# Interface mutations in a minibinder against Rab-17

The target is human Ras-related protein Rab-17: MAQAHRTPQPRAAPSQPRVFKLVLLGSGSVGKSSLALRYVKNDFKSILPTVGCAFFTKVVDVGATSLKLEIWDTAGQEKYHSVCHLYFRGANAALLVYDITRKDSFLKAQQWLKDLEEELHPGEVLVMLVGNKTDLSQEREVTFQEGKEFADSQKLLFMETSAKLNHQVSEVFNTVAQELLQRSDEEGQALRGDAAVALNKGPARQAKCCAH

The starting minibinder is: SYEDLFQLAGTVINHARQIIAMGAPHEYDLMLEILAEFRRVLREERRRARREGDFEAARRIQRYIEMVEGLMREIRRRQ

Co-folded model of the target and the binder:
Amino acid sequence: MAQAHRTPQPRAAPSQPRVFKLVLLGSGSVGKSSLALRYVKNDFKSILPTVGCAFFTKVVDVGATSLKLEIWDTAGQEKYHSVCHLYFRGANAALLVYDITRKDSFLKAQQWLKDLEEELHPGEVLVMLVGNKTDLSQEREVTFQEGKEFADSQKLLFMETSAKLNHQVSEVFNTVAQELLQRSDEEGQALRGDAAVALNKGPARQAKCCAH
Amino acid sequence: SYEDLFQLAGTVINHARQIIAMGAPHEYDLMLEILAEFRRVLREERRRARREGDFEAARRIQRYIEMVEGLMREIRRRQ
């Protein structure tokens, strides 16, 4: 019996991709669940498998590397804040979503950022501000420049999207995934003592919150 | 109205079921914390419903408490 038990298996894919937790924050009508559905199901009206689904997963390829996003949709339950803030814990990233046609949703996104900062250390979580519903630009109340200036002042990533038109949706999630992977790689290099990579850069929050 | 409470219950219970079906073990501790805090909220709302004489809401809230406690036991078994 020829034994060739050492067959050269084709190189298996890496055993498990890194997993990153992404939370969606924003008022209940800004379309944050629709963004997640469009990205994960590639369909604006795809039905979630369960009522009030608040959890999606997607494997994302960034170059030659894959990662898994766990996307947690909080359903905007501001009344029960003690439960909702536990969803922030352990998050690697957050999307703060507002509706460009509703200035009040923009102000509420700013409040969510403050709530997030009270629960987590600055720079602990990668944050992207997302202005949704660009398909309704004739009813715009928040200009691109207003969103951009706020994001810049808080050192957030910023994009505008339309879940309905599937405009910029993949770009939002892929940008977050790319930045998460880059930060993870830099941390791994620093732990092994390879090169002193400048510890740069996430979209760091201003370390000192505004002195008001 | 208890509509916001019942919507949150659907969200939390669905998350717990997805963690049980698909989650990595490192997610269990956080899910148990969420379930414990939600159980505390449900107990407060059940007391309020009973004080107000809304016994139908209190019974429905009690069923959610039982679901949450069952999910917590299941997650603990998997640890």

Every structure and binding outcome described here comes from computational prediction, not from measurement.

## Contacts along the first and second helices

The first candidate combines Q to I at position 18 with E to Q at position 27. Binder Q18 rests against target F55, while binder E27 lies near the similarly charged target E70. With both mutations applied, binding is predicted to go up, and this design becomes the current lead. I18 meets target C53 and F55, and Q27 hydrogen-bonds to target E70 and touches W72. Relief of charge repulsion is a plausible cause, although this comparison cannot separate the mutations.

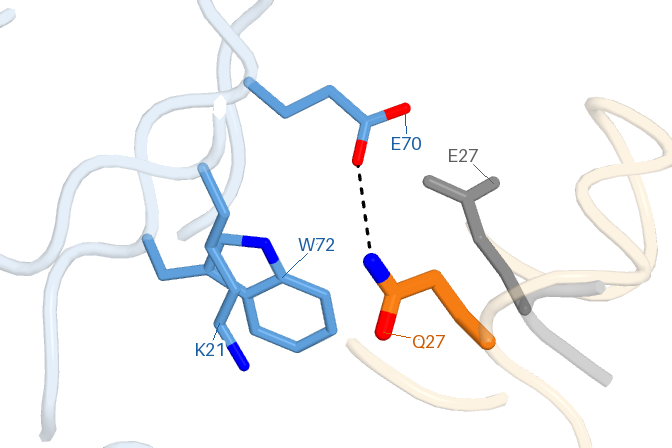
E to Q at position 27, with the old side chain in gray, the new one in orange, and target K21, E70 and W72 in blue. Dashes in these pictures mark polar contacts in a single prediction; the description keeps to bonds found in a majority of the models.

On the second helix, I to M at position 34 alters a residue lying against target L86 and Y87. Relative to the current lead, predicted binding is weaker, so isoleucine stays. Methionine reaches the same partners, but its flexible chain may fit them less snugly.

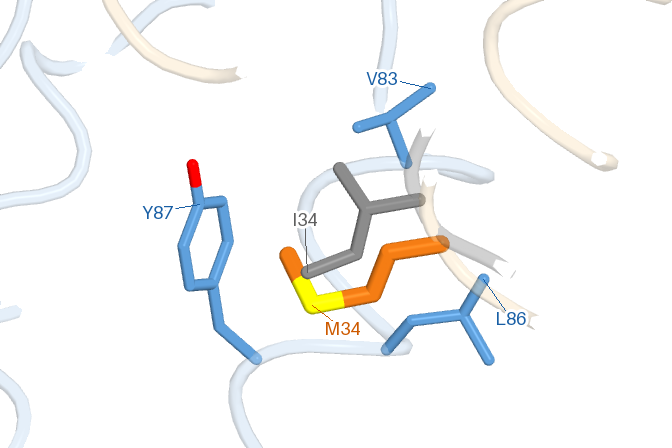
I to M at position 34, beside target V83, L86 and Y87.

L to Y at position 8 replaces a first-helix leucine that contacts target Y80 and V83. The mutation is expected to leave affinity intact and is not kept. Tyrosine adds target A75 and Q77, but binder D4 and Q7 let go of Q77, perhaps cancelling any benefit.

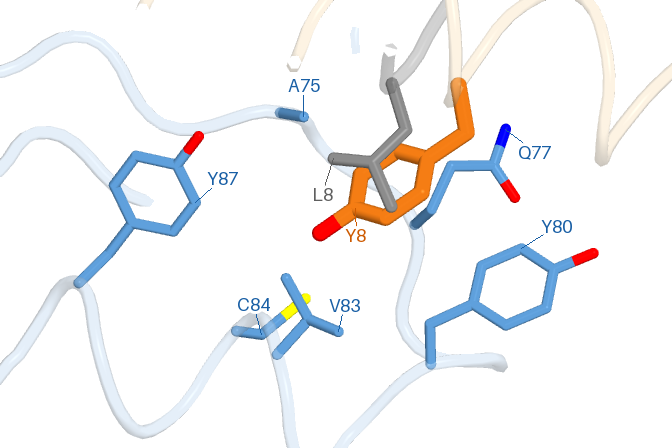
L to Y at position 8, among target A75, Q77, Y80 and V83.

Binder Q7 hydrogen-bonds to target Q77. If Q to I at position 7 is applied, modelled binding stays flat, and the lead is unchanged. Isoleucine only grazes Q77, suggesting that the hydrogen bond is dispensable.

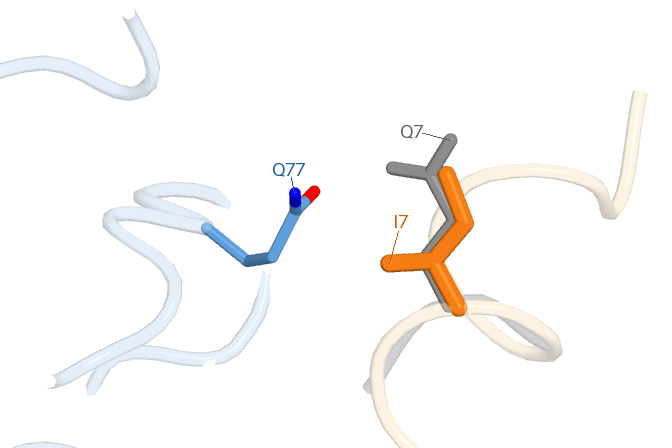
Q to I at position 7, beside target Q77.

The next candidate pairs V to L at position 12, which scarcely reaches target V83 and Y87, with I to V at position 18, which contacts target C53 and F55. Against the current lead, it is computed to be equivalent and is set aside. L12 settles against V83 and Y87 while V18 retains only F55, so small effects may offset each other.

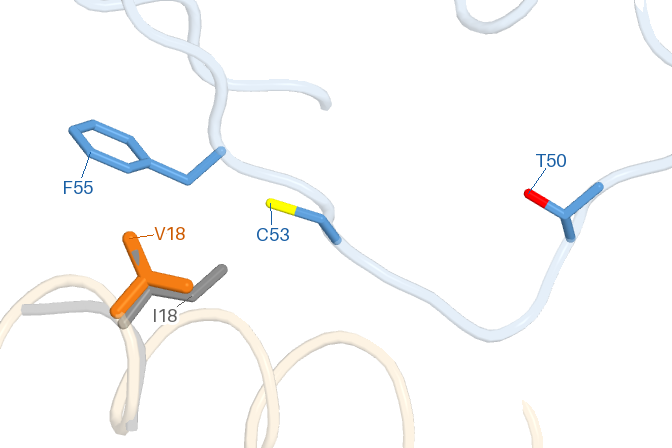
I to V at position 18, near target T50, C53 and F55.

I to D at position 18 puts a charge in place of the same hydrophobic contact with target C53 and F55. Affinity is expected to hold, and the lead keeps isoleucine. Aspartate merely brushes F55, which implies that packing from this position contributes little.

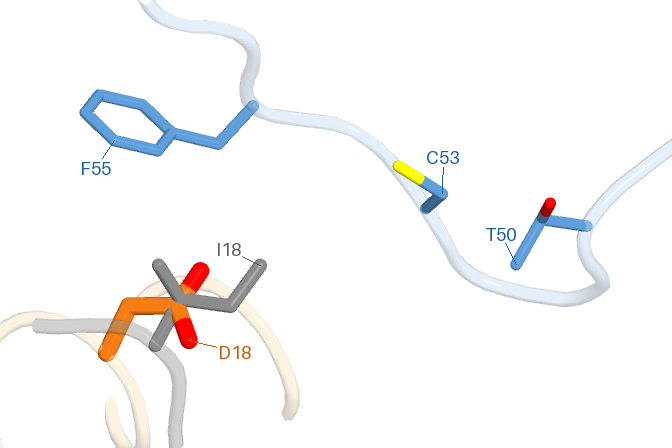
I to D at position 18, near target T50, C53 and F55.

## The second helix, facing target E70, W72 and V83

Binder L30 contacts target R89, and binder I34 contacts target L86 and Y87. When L to F at position 30 and I to L at position 34 are applied together, predicted binding stays level, and neither is adopted. F30 lies against target W72 and L86, while L34 keeps the old partners, so hydrophobic coverage probably remains comparable.

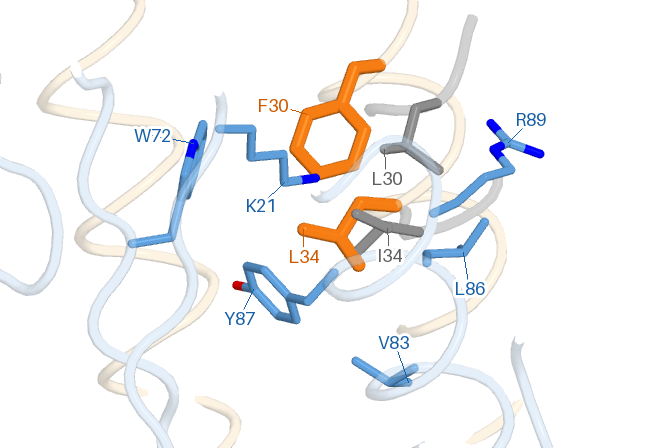
L to F at position 30 and I to L at position 34, with target W72, L86, Y87 and R89.

Another candidate combines I to Q at position 18, beside target C53 and F55, with Q to P at position 27, which engages target E70 and W72. Compared with the current lead, modelled binding is equivalent, and the pair is dropped. Q18 touches C53, and P27 has no stable target contact. Because this design differs from the start only at position 27, the earlier gain probably owes more to removing glutamate than to forming a hydrogen bond.

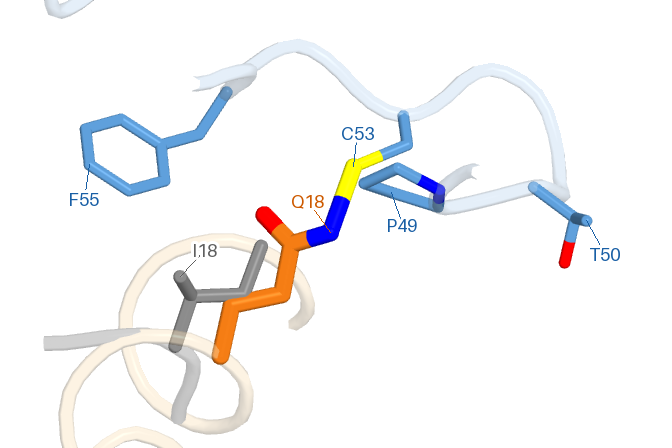
I to Q at position 18, near target P49, T50, C53 and F55.

Q to N at position 27 shortens the side chain that hydrogen-bonds to target E70 and touches W72. This is expected to raise affinity, and the candidate becomes the current lead. Asparagine makes the same contacts, so they do not explain the gain, though a shorter chain may cost less to hold in place.

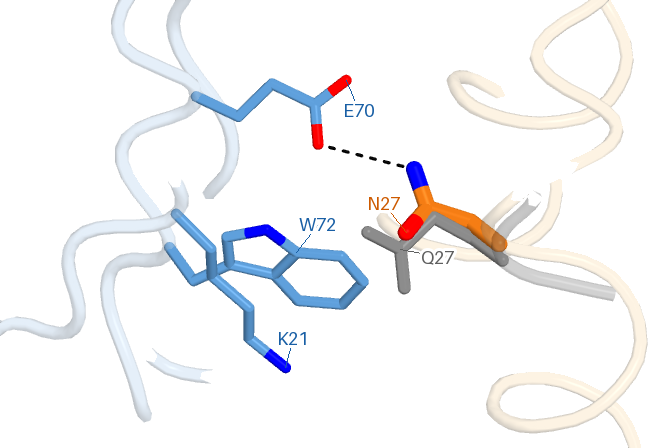
Q to N at position 27, with target K21, E70 and W72.

Binder F38 sits against target V83. If F to M at position 38 is introduced, computed binding stays flat, and phenylalanine is retained. Methionine also reaches V83, suggesting that the contact needs no aromatic ring.

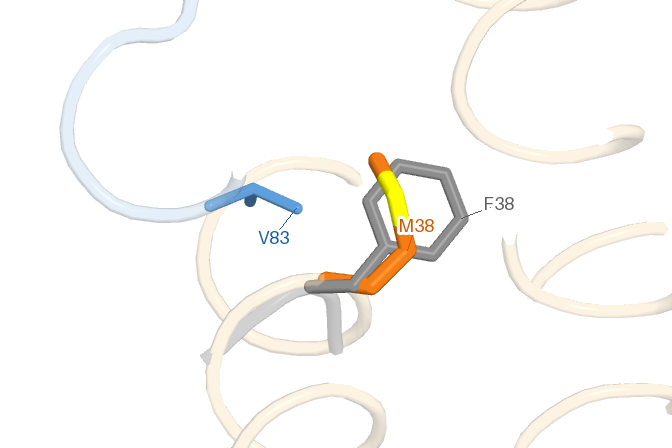
F to M at position 38, beside target V83.

F to I at position 38 offers a branched side chain to the same target valine. This candidate and the current lead are predicted to be equivalent, so the lead stands. Isoleucine preserves the V83 contact, apparently supplying enough nonpolar surface.

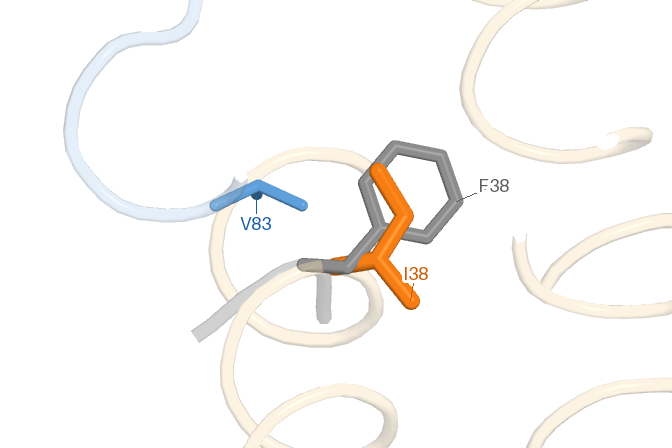
F to I at position 38, beside target V83.

F to L at position 38 again replaces the ring that meets target V83. It is expected to leave affinity unchanged and is not carried forward. Leucine hardly reaches V83, so even the contact itself seems to matter little.

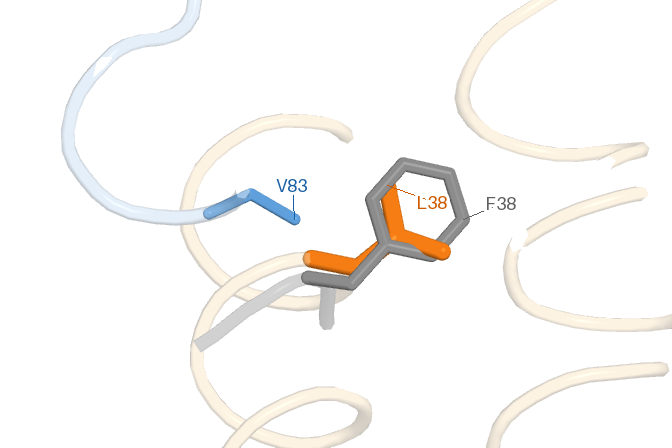
F to L at position 38, beside target V83.

Binder H26 touches target E70 and hydrogen-bonds to it. With H to R at position 26, predicted binding holds steady, and histidine stays. Arginine forms a salt bridge with E70 and contacts target V19, but the cost of desolvating and ordering it may absorb the benefit.

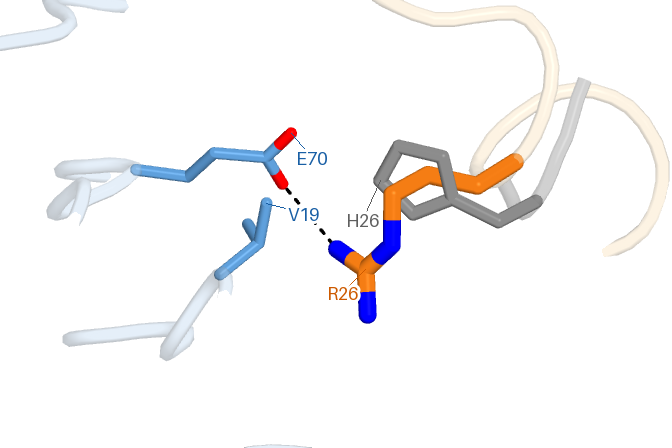
H to R at position 26, with target V19 and E70.

M to F at position 31 enlarges a residue that only skims target Y87. Against the current lead, modelled binding is weaker, and the mutation is rejected. The ring contacts target W72 and Y87, yet binder I19 loses W72 and binder H15 loses its hydrogen bond to the target A54 backbone. The added bulk may displace its neighbours.

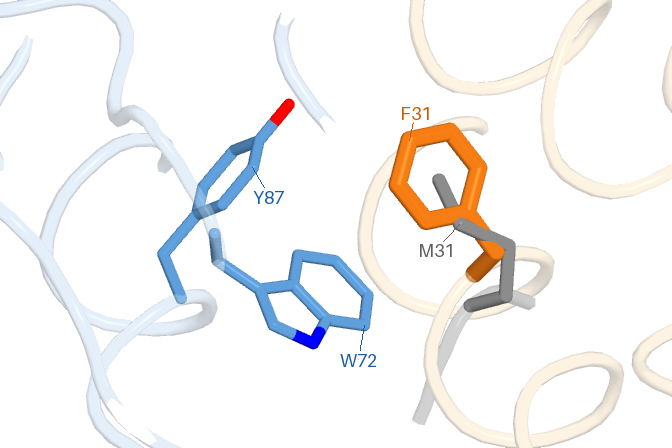
M to F at position 31, with target W72 and Y87.

## The first helix, facing target G52 to F55

N to F at position 14 replaces a residue that hydrogen-bonds to the backbone of target G52. The mutation is expected to lower affinity sharply and is discarded. Phenylalanine contacts target L48, P49, C53 and A54 but cannot make that bond, and binder H15 loses its hold on A54. The ring probably disturbs how this loop sits against the helix.

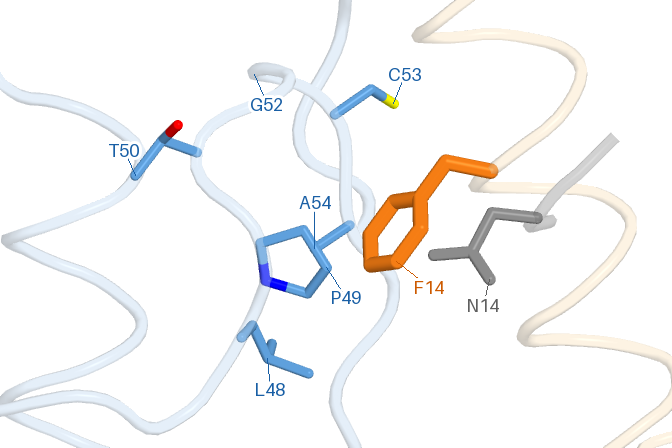
N to F at position 14, among target L48, P49, G52, C53 and A54.

Binder H15 contacts target A54, F55, W72 and Y87, hydrogen-bonding to Y87 and the A54 backbone. If H to L at position 15 is applied, computed binding stays flat, and the lead is unchanged. Leucine keeps those neighbours without the bonds, while binder L30 and I34 gain contact with W72. Nonpolar packing may compensate for the lost polar interactions.

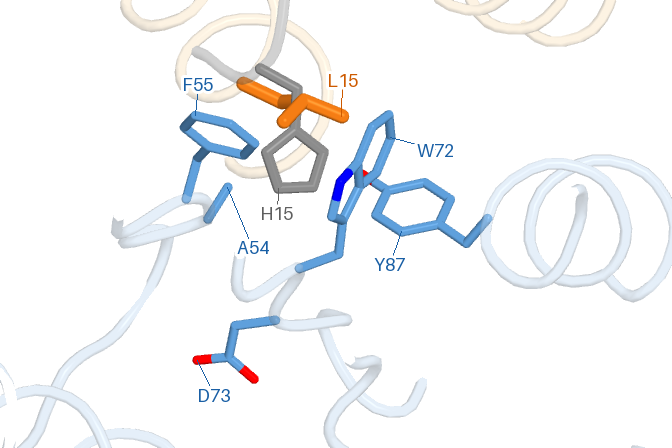
H to L at position 15, with target A54, F55, W72 and Y87.

T to S at position 11, which touches target A75, comes together with M to E at position 22, which lies on target F55 and T57. Relative to the current lead, predicted binding is slightly weaker, and neither is kept. S11 contacts target G52 and C53 and bonds to the C53 backbone, whereas E22 only grazes target F55, T57 and K68. Lost packing at either position could be responsible.

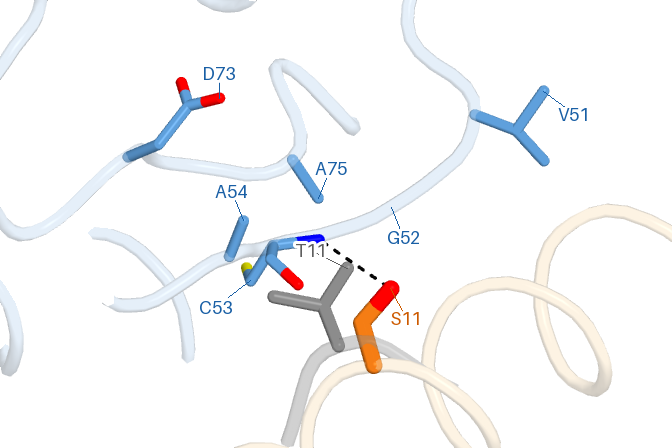
T to S at position 11, near target G52, C53, A54 and A75.

H to T at position 15 places a small polar residue where histidine meets target A54, F55, W72 and Y87. It is expected to raise affinity slightly, and this candidate becomes the current lead. Threonine keeps the W72 contact and the hydrogen bond to Y87, while binder T11, I19 and L30 gain target Y87, F55 and W72, respectively. The smaller residue may let its neighbours close in while preserving a bond that leucine cannot form.

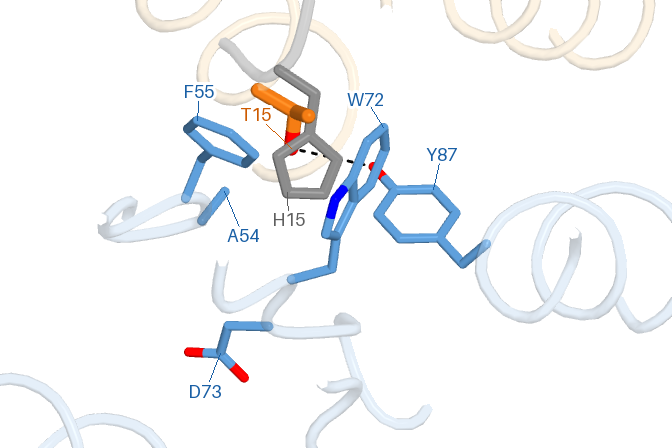
H to T at position 15, with target A54, F55, W72 and Y87.

I to T at position 18, which contacts target F55, is paired with F to E at position 55, on the binder's third helix and without a stable target contact. With both applied, modelled binding stays level, and neither is adopted. T18 keeps target F55, touches V51 and bonds to its backbone, while binder E55 remains unengaged. The result fits the tolerance already seen at position 18.

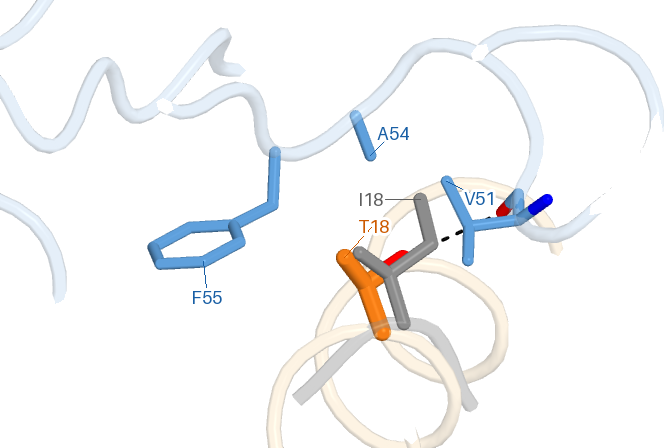
I to T at position 18, near target V51, A54 and F55.

## The interface as a whole

The best design carries H to T at position 15, Q to I at position 18 and E to N at position 27. Its interface is modelled with confidence, and it is predicted to bind far better than the start.

Its sequence is: SYEDLFQLAGTVINTARIIIAMGAPHNYDLMLEILAEFRRVLREERRRARREGDFEAARRIQRYIEMVEGLMREIRRRQ

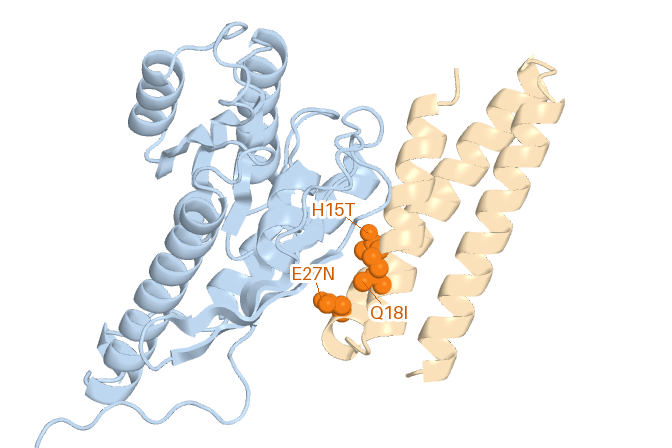
The final complex, with the target in pale blue, the binder in pale orange, and side chains that differ from the start as orange spheres.

The predictions favor a pair of helices that cover the target's hydrophobic surface, with binder I19, L30 and I34 gathered around target W72, and binder L8 against target Y80 and V83. Isoleucine suits position 34 better than methionine. Alongside this packing, they favor compact polar residues: binder N14 at the target G52 backbone, T15 at target Y87, and N27 beside target E70. Binder positions 7, 8, 18, 26 and 38 accept the substitutions tried with little predicted effect.

The predictions argue against a negative charge at position 27 and against bulky phenylalanine at position 31 or, above all, position 14. More mildly, they disfavor serine at position 11 combined with glutamate at position 22. On this surface, a side chain that fits among its neighbours appears to be worth more than one that simply touches more of the target.